Interviewer: Which surface does this antibody Fv cover on its target, the UPF0235 protein MK0273 from Methanopyrus kandleri?

The target is: MESPVKEHREGTLIRVRVNPDADTTDLKGVDEWRGVLEVDVAAPPVKGKANRELLEFLGRKLNTTCELVSGEKSREKLVLARDVSVDEVKERLGLR

The starting binder is: VH: EVTLKESGPALVKPTQTLTLTCTFSGFSLSTSKVIVGWIRQPPGKALEWLANIYSDDDKDYNPSLKNRLTISKDTSKNQVVLTMTNMDPVDTATYYCAREYSPSEIVWGQGTMVTVSS VL: DIQMTQSPSSLSASVGDRVTITCLASEDIYGYLAWYQQKPGKAPKLLIYAADKLASGVPSRFSGSGSGTDYTLTISSLQPEDFATYYCQQRLSIPLTFGGGTKVEIK

This is the structural model for those sequences.
Amino acid sequence: MESPVKEHREGTLIRVRVNPDADTTDLKGVDEWRGVLEVDVAAPPVKGKANRELLEFLGRKLNTTCELVSGEKSREKLVLARDVSVDEVKERLGLR
Amino acid sequence: EVTLKESGPALVKPTQTLTLTCTFSGFSLSTSKVIVGWIRQPPGKALEWLANIYSDDDKDYNPSLKNRLTISKDTSKNQVVLTMTNMDPVDTATYYCAREYSPSEIVWGQGTMVTVSS
Amino acid sequence: DIQMTQSPSSLSASVGDRVTITCLASEDIYGYLAWYQQKPGKAPKLLIYAADKLASGVPSRFSGSGSGTDYTLTISSLQPEDFATYYCQQRLSIPLTFGGGTKVEIK
């Protein structure tokens, strides 16, 4: 099994796969075999709208600033959640 | 034991469309969460990633070849198919399929050599 | 696109030597890097994933290290069966680009 999160000196990296144009923005679960967090995003995949919705959603869930470090034009993205540990991210996203 | 076998024509003429099939044994495409990809290697040169297809039928293509490639799967035949249009002699290469079950478990087929020549 | 520059392009070494191969990414790839071994006439075989983790069944003389843009594959004691071409691949973003390869020849 592979974890979707890994430590970083400025916080925690989260590997995310996004399904845009969903009815609601919601955490769908983890693909444990690939180590990817699956997230539905209630925003179209145009002009960075889906990316902003994703980052705001994760920021609220994690109570921190989240920024996109890779995957701007891809459904598979790498997100940095600043100033939170791997354990904190797992707890706040319910990944235990 | 998981095996992958590429099949297709050994010789293709310029401008023709290449169709390659990857046939899987030892696991089921319909019930497994895997990524299947295609990679090519021109003789004596480096590897080049072409395309991936995911278990939910999502796809990624190499942008440099995006208008020439189509990847699909036929779960009833346990196969993944790659088509590449408008072949040119520079596309001469060994073509591999690969299955990624996880980052730690990537298995490649033996490859099939495709020559593009008049 | 992320370019992967691999060095050296070739090297010759004796059995028992420590061999080091490097890969330089054109931008930070956050440890999403794989190393492959390809013997003549064969498909590549995964050696290292996630920059520093050994794939199943791979001898412990192989190790990976690095972060950011700079990554290294080390063979601690070269064996006769290690003559091959080695490739790195970044797995952060499409296109999933490979390095140019390093051919290792045994004296």

Designer: It covers strands and loops where arginines lie beside hydrophobic side chains. All structures and binding outcomes here are computed, not measured. Binder residues carry HC or LC for heavy or light chain, and unprefixed residues are the target's. Numbering is sequential along each chain. Each mutant is built on and compared with the reference, the best design so far.

Interviewer: Assume HC Y54E and LC Y30T are introduced. Is binding predicted to drop?

Designer: Yes, sharply. In the reference, HC Tyr54 rests against Arg17, while LC Tyr30 covers Leu13, Val69 and Leu78. The mutant has no reliable placement. Losing either ring could be responsible.

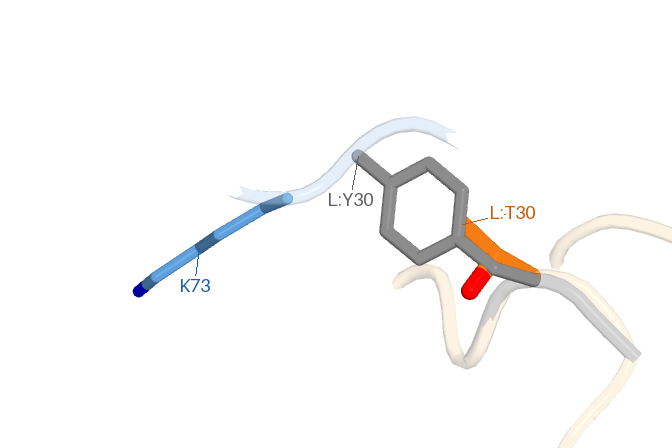
LC Y30T near target Lys73, with the old binder overlaid on the new pose, the old side chain gray, the new orange and target residues blue. These views use one predicted model apiece and draw its polar contacts as dashes; the description keeps to bonds found in a majority of the models.

Interviewer: Does HC P103H with LC G31E improve predicted binding?

Designer: No, it's roughly neutral, so the reference stays. HC His103 adds hydrogen bonds to Glu2 and the backbone from Trp33 to Gly35, and LC Glu31 forms a salt bridge with Lys6. However, HC Asp56 loses its bridges to Arg17 and Arg75, perhaps cancelling the gains.

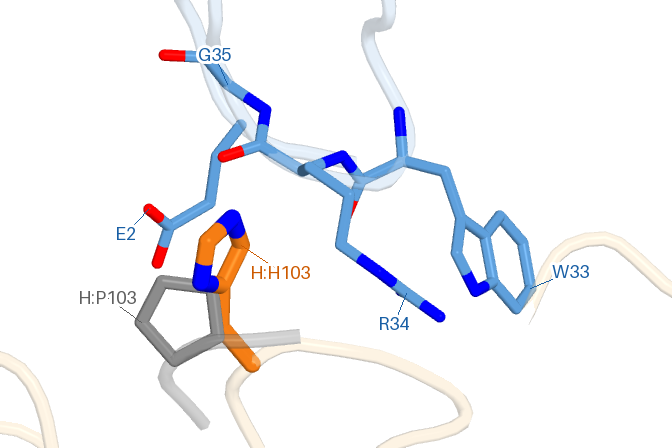
HC P103H with target Glu2, Trp33, Arg34 and Gly35.

Interviewer: After HC S102Y, is the binder expected to attach better?

Designer: No, less well. The tyrosine keeps serine's contact with Trp33 and reaches Met1, but HC Ile35 leaves Arg34 and HC Asp56 loses its bridge to Arg75. The bulk may displace useful neighbours.

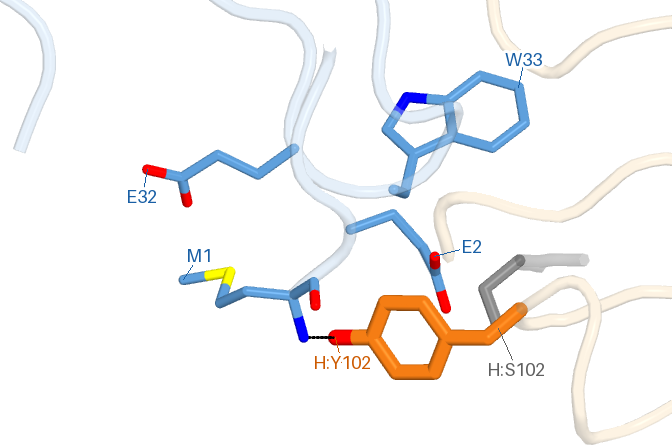
HC S102Y with target Met1, Glu2, Glu32 and Trp33.

Interviewer: Suppose LC G31D goes in. Is binding predicted to fall?

Designer: No, it's predicted to rise slightly, making this the reference. Aspartate, like glycine, only grazes Lys6, so the contacts don't explain the gain, though charge attraction may contribute.

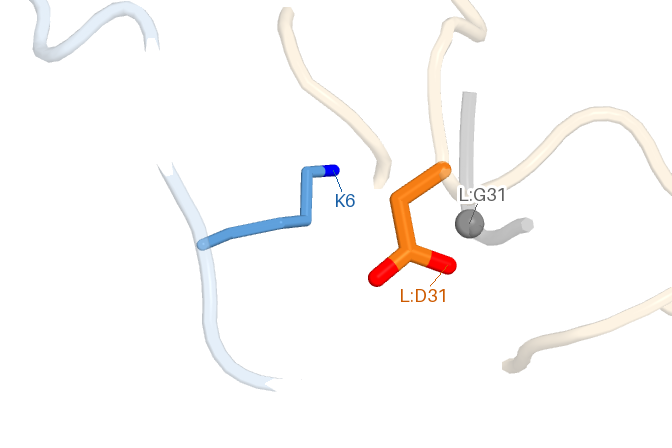
LC G31D beside target Lys6.

Interviewer: Do HC D60Y and HC Y101W improve modelled binding?

Designer: No, it's about level, and neither is kept. HC Asp60 hardly reaches Arg17, whereas tyrosine hydrogen-bonds to Ser74. HC Trp101 trades packing against Trp33 for a backbone hydrogen bond. The binder shifts, with HC Tyr54 moving from Arg17 to Arg34, so gains and losses may balance.

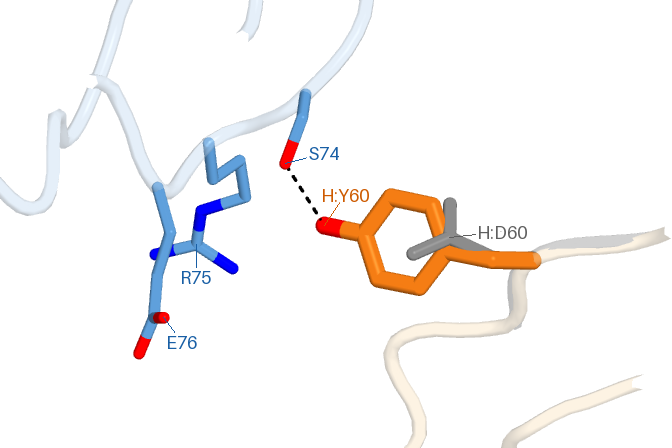
HC D60Y near target Ser74, Arg75 and Glu76, with the old binder overlaid on the new pose.

Interviewer: With LC Y30P and LC L92Y, is attachment predicted to be tighter?

Designer: No, far weaker, with no dependable pose. LC Leu92 normally sits against Ser70 and Leu78, its backbone hydrogen-bonded to Arg15. Tyrosine might crowd that spot, while proline removes the LC Tyr30 ring from the same patch.

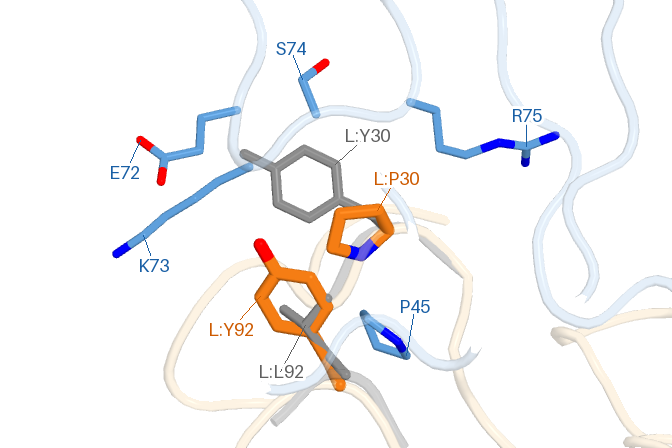
LC Y30P and LC L92Y near target Pro45 and Glu72 to Arg75, with the old binder superimposed.

Interviewer: Assume HC I35D alone. Does predicted binding drop?

Designer: Yes, steeply, and the placement becomes uncertain. Isoleucine lies against Arg34. An acid might seem a natural partner for arginine, but this position appears to need nonpolar bulk, and burying a charge is costly.

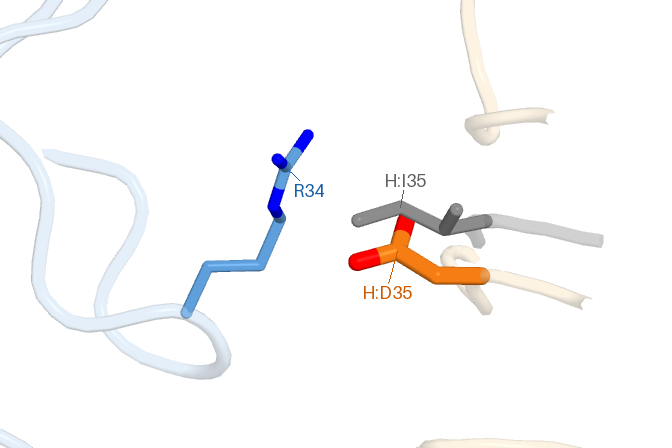
HC I35D beside target Arg34.

Interviewer: Does HC Y54Q with LC L92F improve computed binding?

Designer: No, it makes it much worse. The replacements remove the ring against Arg17 and enlarge the side chain against Ser70 and Leu78. Without a trustworthy pose or separate mutants, the cause stays open.

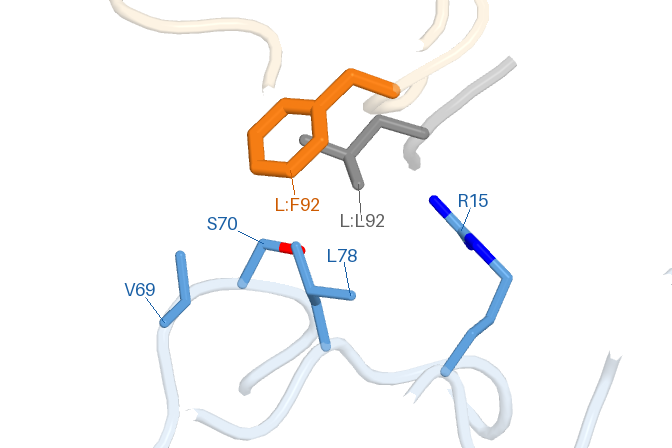
LC L92F with target Arg15, Val69, Ser70 and Leu78.

Interviewer: After HC Y101W and HC P103Y, is the binder expected to hold better?

Designer: No, far less well. HC Trp101 still meets Trp33, and HC Tyr103 hydrogen-bonds to the Arg34 backbone but lacks proline's contact with Glu2. HC Tyr54 and HC Asp58 both lose Arg17, suggesting that the larger rings together disturb the fit.

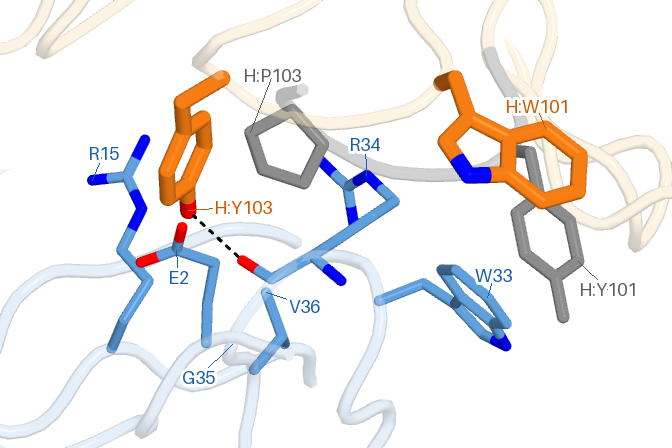
HC P103Y and HC Y101W with target Glu2, Arg15, Trp33 and Arg34.

Interviewer: Suppose HC Y54W and HC D58Q are introduced. Is binding predicted to weaken?

Designer: No, it's predicted to strengthen, and both join the reference. HC Trp54 keeps the Arg17 contact and extends to Arg34 and Glu76. HC Gln58 gives up salt bridges to Arg17 and Arg75 but still leans on Arg75, and HC Glu100 gains a bridge to Arg34. A broad indole plausibly suits arginine's flat charged group, though neither replacement is tested alone.

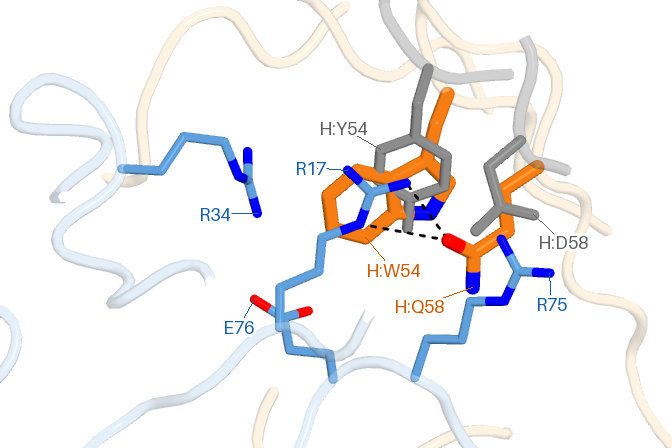
HC Y54W and HC D58Q with target Arg17, Arg34, Arg75 and Glu76.

Interviewer: Do HC K33H and HC E100D improve predicted binding?

Designer: Yes, and this mutant becomes the reference. HC Lys33 only brushes Asp31 and Glu38, whereas histidine settles against Trp33 and makes a backbone hydrogen bond to Arg34. The shorter HC Asp100 keeps the Arg34 salt bridge and adds a backbone hydrogen bond there. This grip on the loop seems to outweigh a lost bridge from LC Lys53 to Glu2, and LC Arg91 approaching the like-charged Arg34.

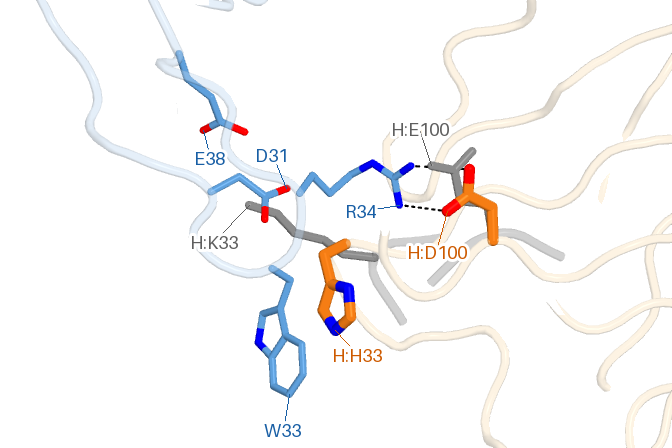
HC K33H and HC E100D with target Asp31, Trp33, Arg34 and Glu38.

Interviewer: With HC H33W and LC L92Y, is modelled attachment better?

Designer: No, far poorer, and no pose is convincing. Tryptophan may overfill histidine's place beside target Trp33, or tyrosine may not fit leucine's beside Leu78.

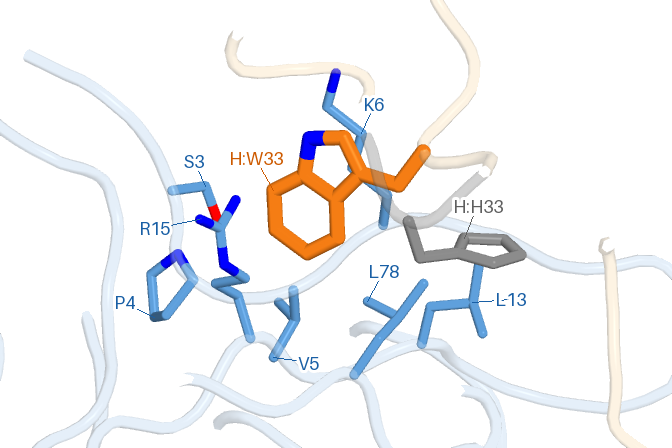
HC H33W near target Lys6, Leu13, Arg15 and Leu78, with the old binder superimposed.

Interviewer: Assume HC D100P is made. Is binding predicted to drop?

Designer: Yes. The backbone hydrogen bond to Arg34 survives, but proline cannot form the salt bridge. HC His33 moves toward Asp31 and Glu38, and both it and HC Tyr101 lose Trp33. The acid probably matters, although proline's rigidity could also hurt.

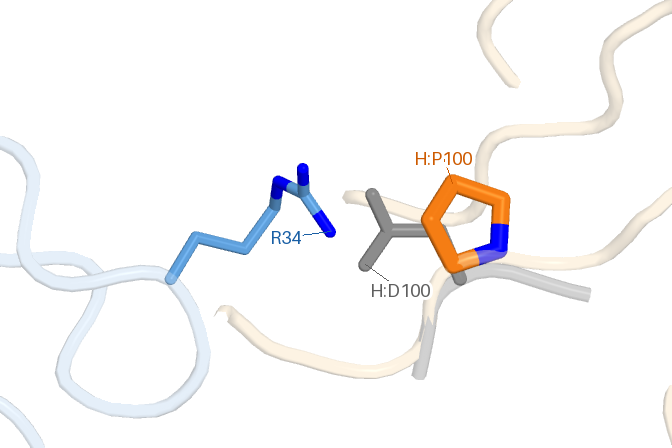
HC D100P beside target Arg34.

Interviewer: Does LC Y30I with LC L92Q improve computed binding?

Designer: No, it's much worse, with no reliable placement. Both original residues touch Leu78. Shrinking one and making the other polar probably leaves that hydrophobic patch poorly covered.

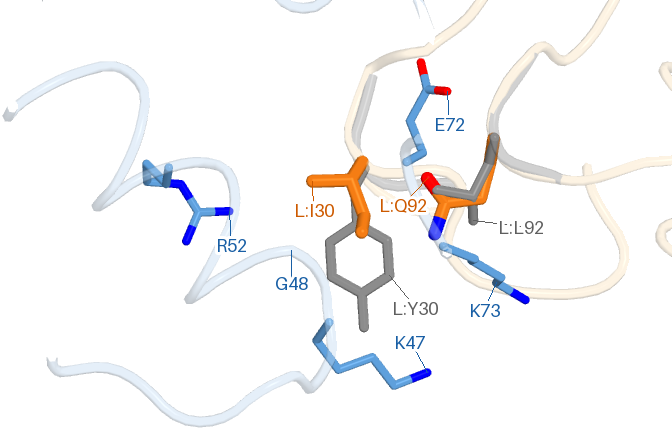
LC Y30I and LC L92Q near target Lys47, Arg52, Glu72 and Lys73, with the old binder superimposed.

Interviewer: After LC Y30V alone, is the binder expected to attach better?

Designer: No, much less well. Valine retains the backbone hydrogen bond to Lys6 and touches Leu78, but loses Leu13 and Val69. New contacts elsewhere don't compensate. Being hydrophobic is apparently insufficient without tyrosine's reach.

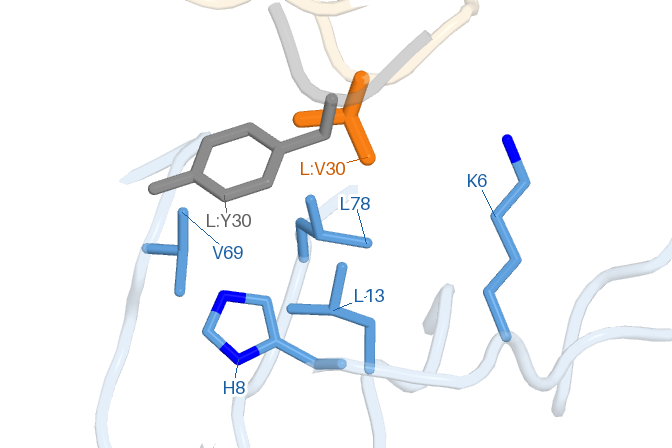
LC Y30V with target Lys6, His8, Leu13, Val69 and Leu78.

Interviewer: Suppose LC Y30P comes with LC L92F. Does predicted binding fall?

Designer: Yes, heavily, and the new contacts are too uncertain to read. Proline is unlikely to span Leu13, Val69 and Leu78 as tyrosine does, so phenylalanine need not be the cause.

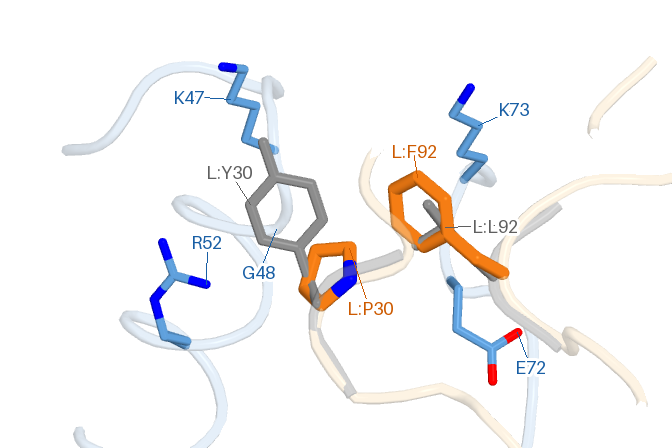
LC Y30P and LC L92F near target Lys47, Arg52, Glu72 and Lys73, with the old binder superimposed.

Interviewer: Do HC S104K and LC Y30L improve modelled binding?

Designer: No, it's far worse, without a settled pose. HC Ser104 has no lasting target contact, so suspicion falls on losing the LC Tyr30 ring, although adding lysine against an arginine-rich surface could contribute.

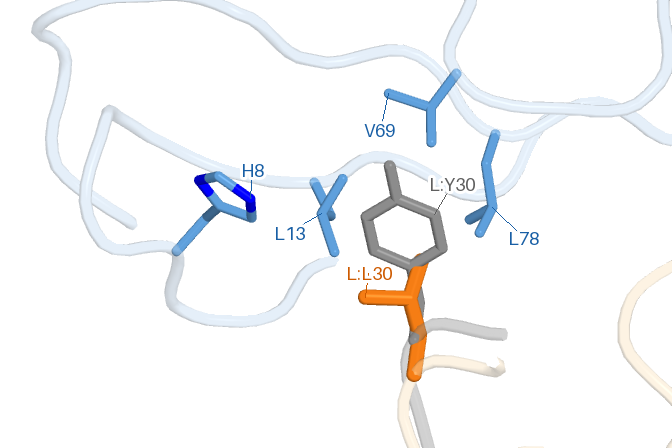
LC Y30L with target His8, Leu13, Val69 and Leu78.

Interviewer: Which design comes out best overall?

Designer: The one carrying LC G31D with HC K33H, Y54W, D58Q and E100D. Its predicted binding is far better than the starting binder's, and its interface is modelled with confidence. In this complex, LC Asp31 forms a salt bridge with Lys6, and HC Trp54 lies against Arg17 and Glu76.

Its sequence is: VH: EVTLKESGPALVKPTQTLTLTCTFSGFSLSTSHVIVGWIRQPPGKALEWLANIWSDDQKDYNPSLKNRLTISKDTSKNQVVLTMTNMDPVDTATYYCARDYSPSEIVWGQGTMVTVSS VL: DIQMTQSPSSLSASVGDRVTITCLASEDIYDYLAWYQQKPGKAPKLLIYAADKLASGVPSRFSGSGSGTDYTLTISSLQPEDFATYYCQQRLSIPLTFGGGTKVEIK

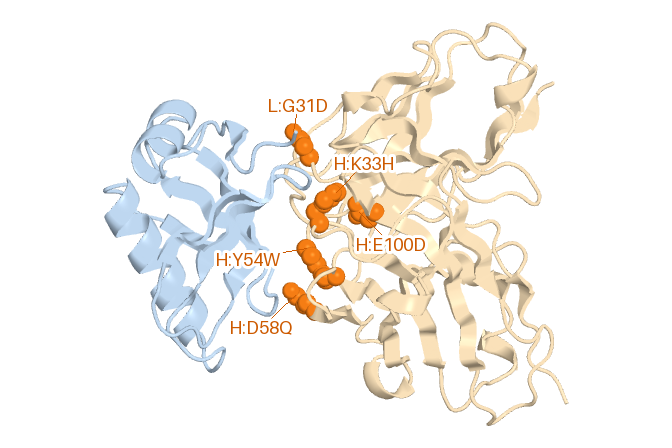
The whole final complex, with the target pale blue, the binder pale orange and side chains that differ from the start as orange spheres.

Interviewer: What does this target want from a binder?

Designer: On the strands, the predictions favor tyrosine at LC 30, spanning Leu13, Val69 and Leu78, with LC Tyr32 and LC Leu92 also covering Leu78. Aspartate at LC 31 helps slightly near Lys6. Around Trp33 and Arg34, they favor nonpolar HC Ile35 and acidic HC Asp100 paired with HC His33. By Arg17 and Arg75, they favor the broad ring of HC Trp54 paired with neutral HC Gln58.

They argue against smaller side chains at LC 30, aspartate at HC 35, proline at HC 100, tyrosine at HC 102, and larger rings at HC 101 and 103 together. Every replacement of LC Leu92 fares badly, but always alongside another change, so keeping it is a precaution. A new contact seems worthwhile only when it outweighs those it displaces.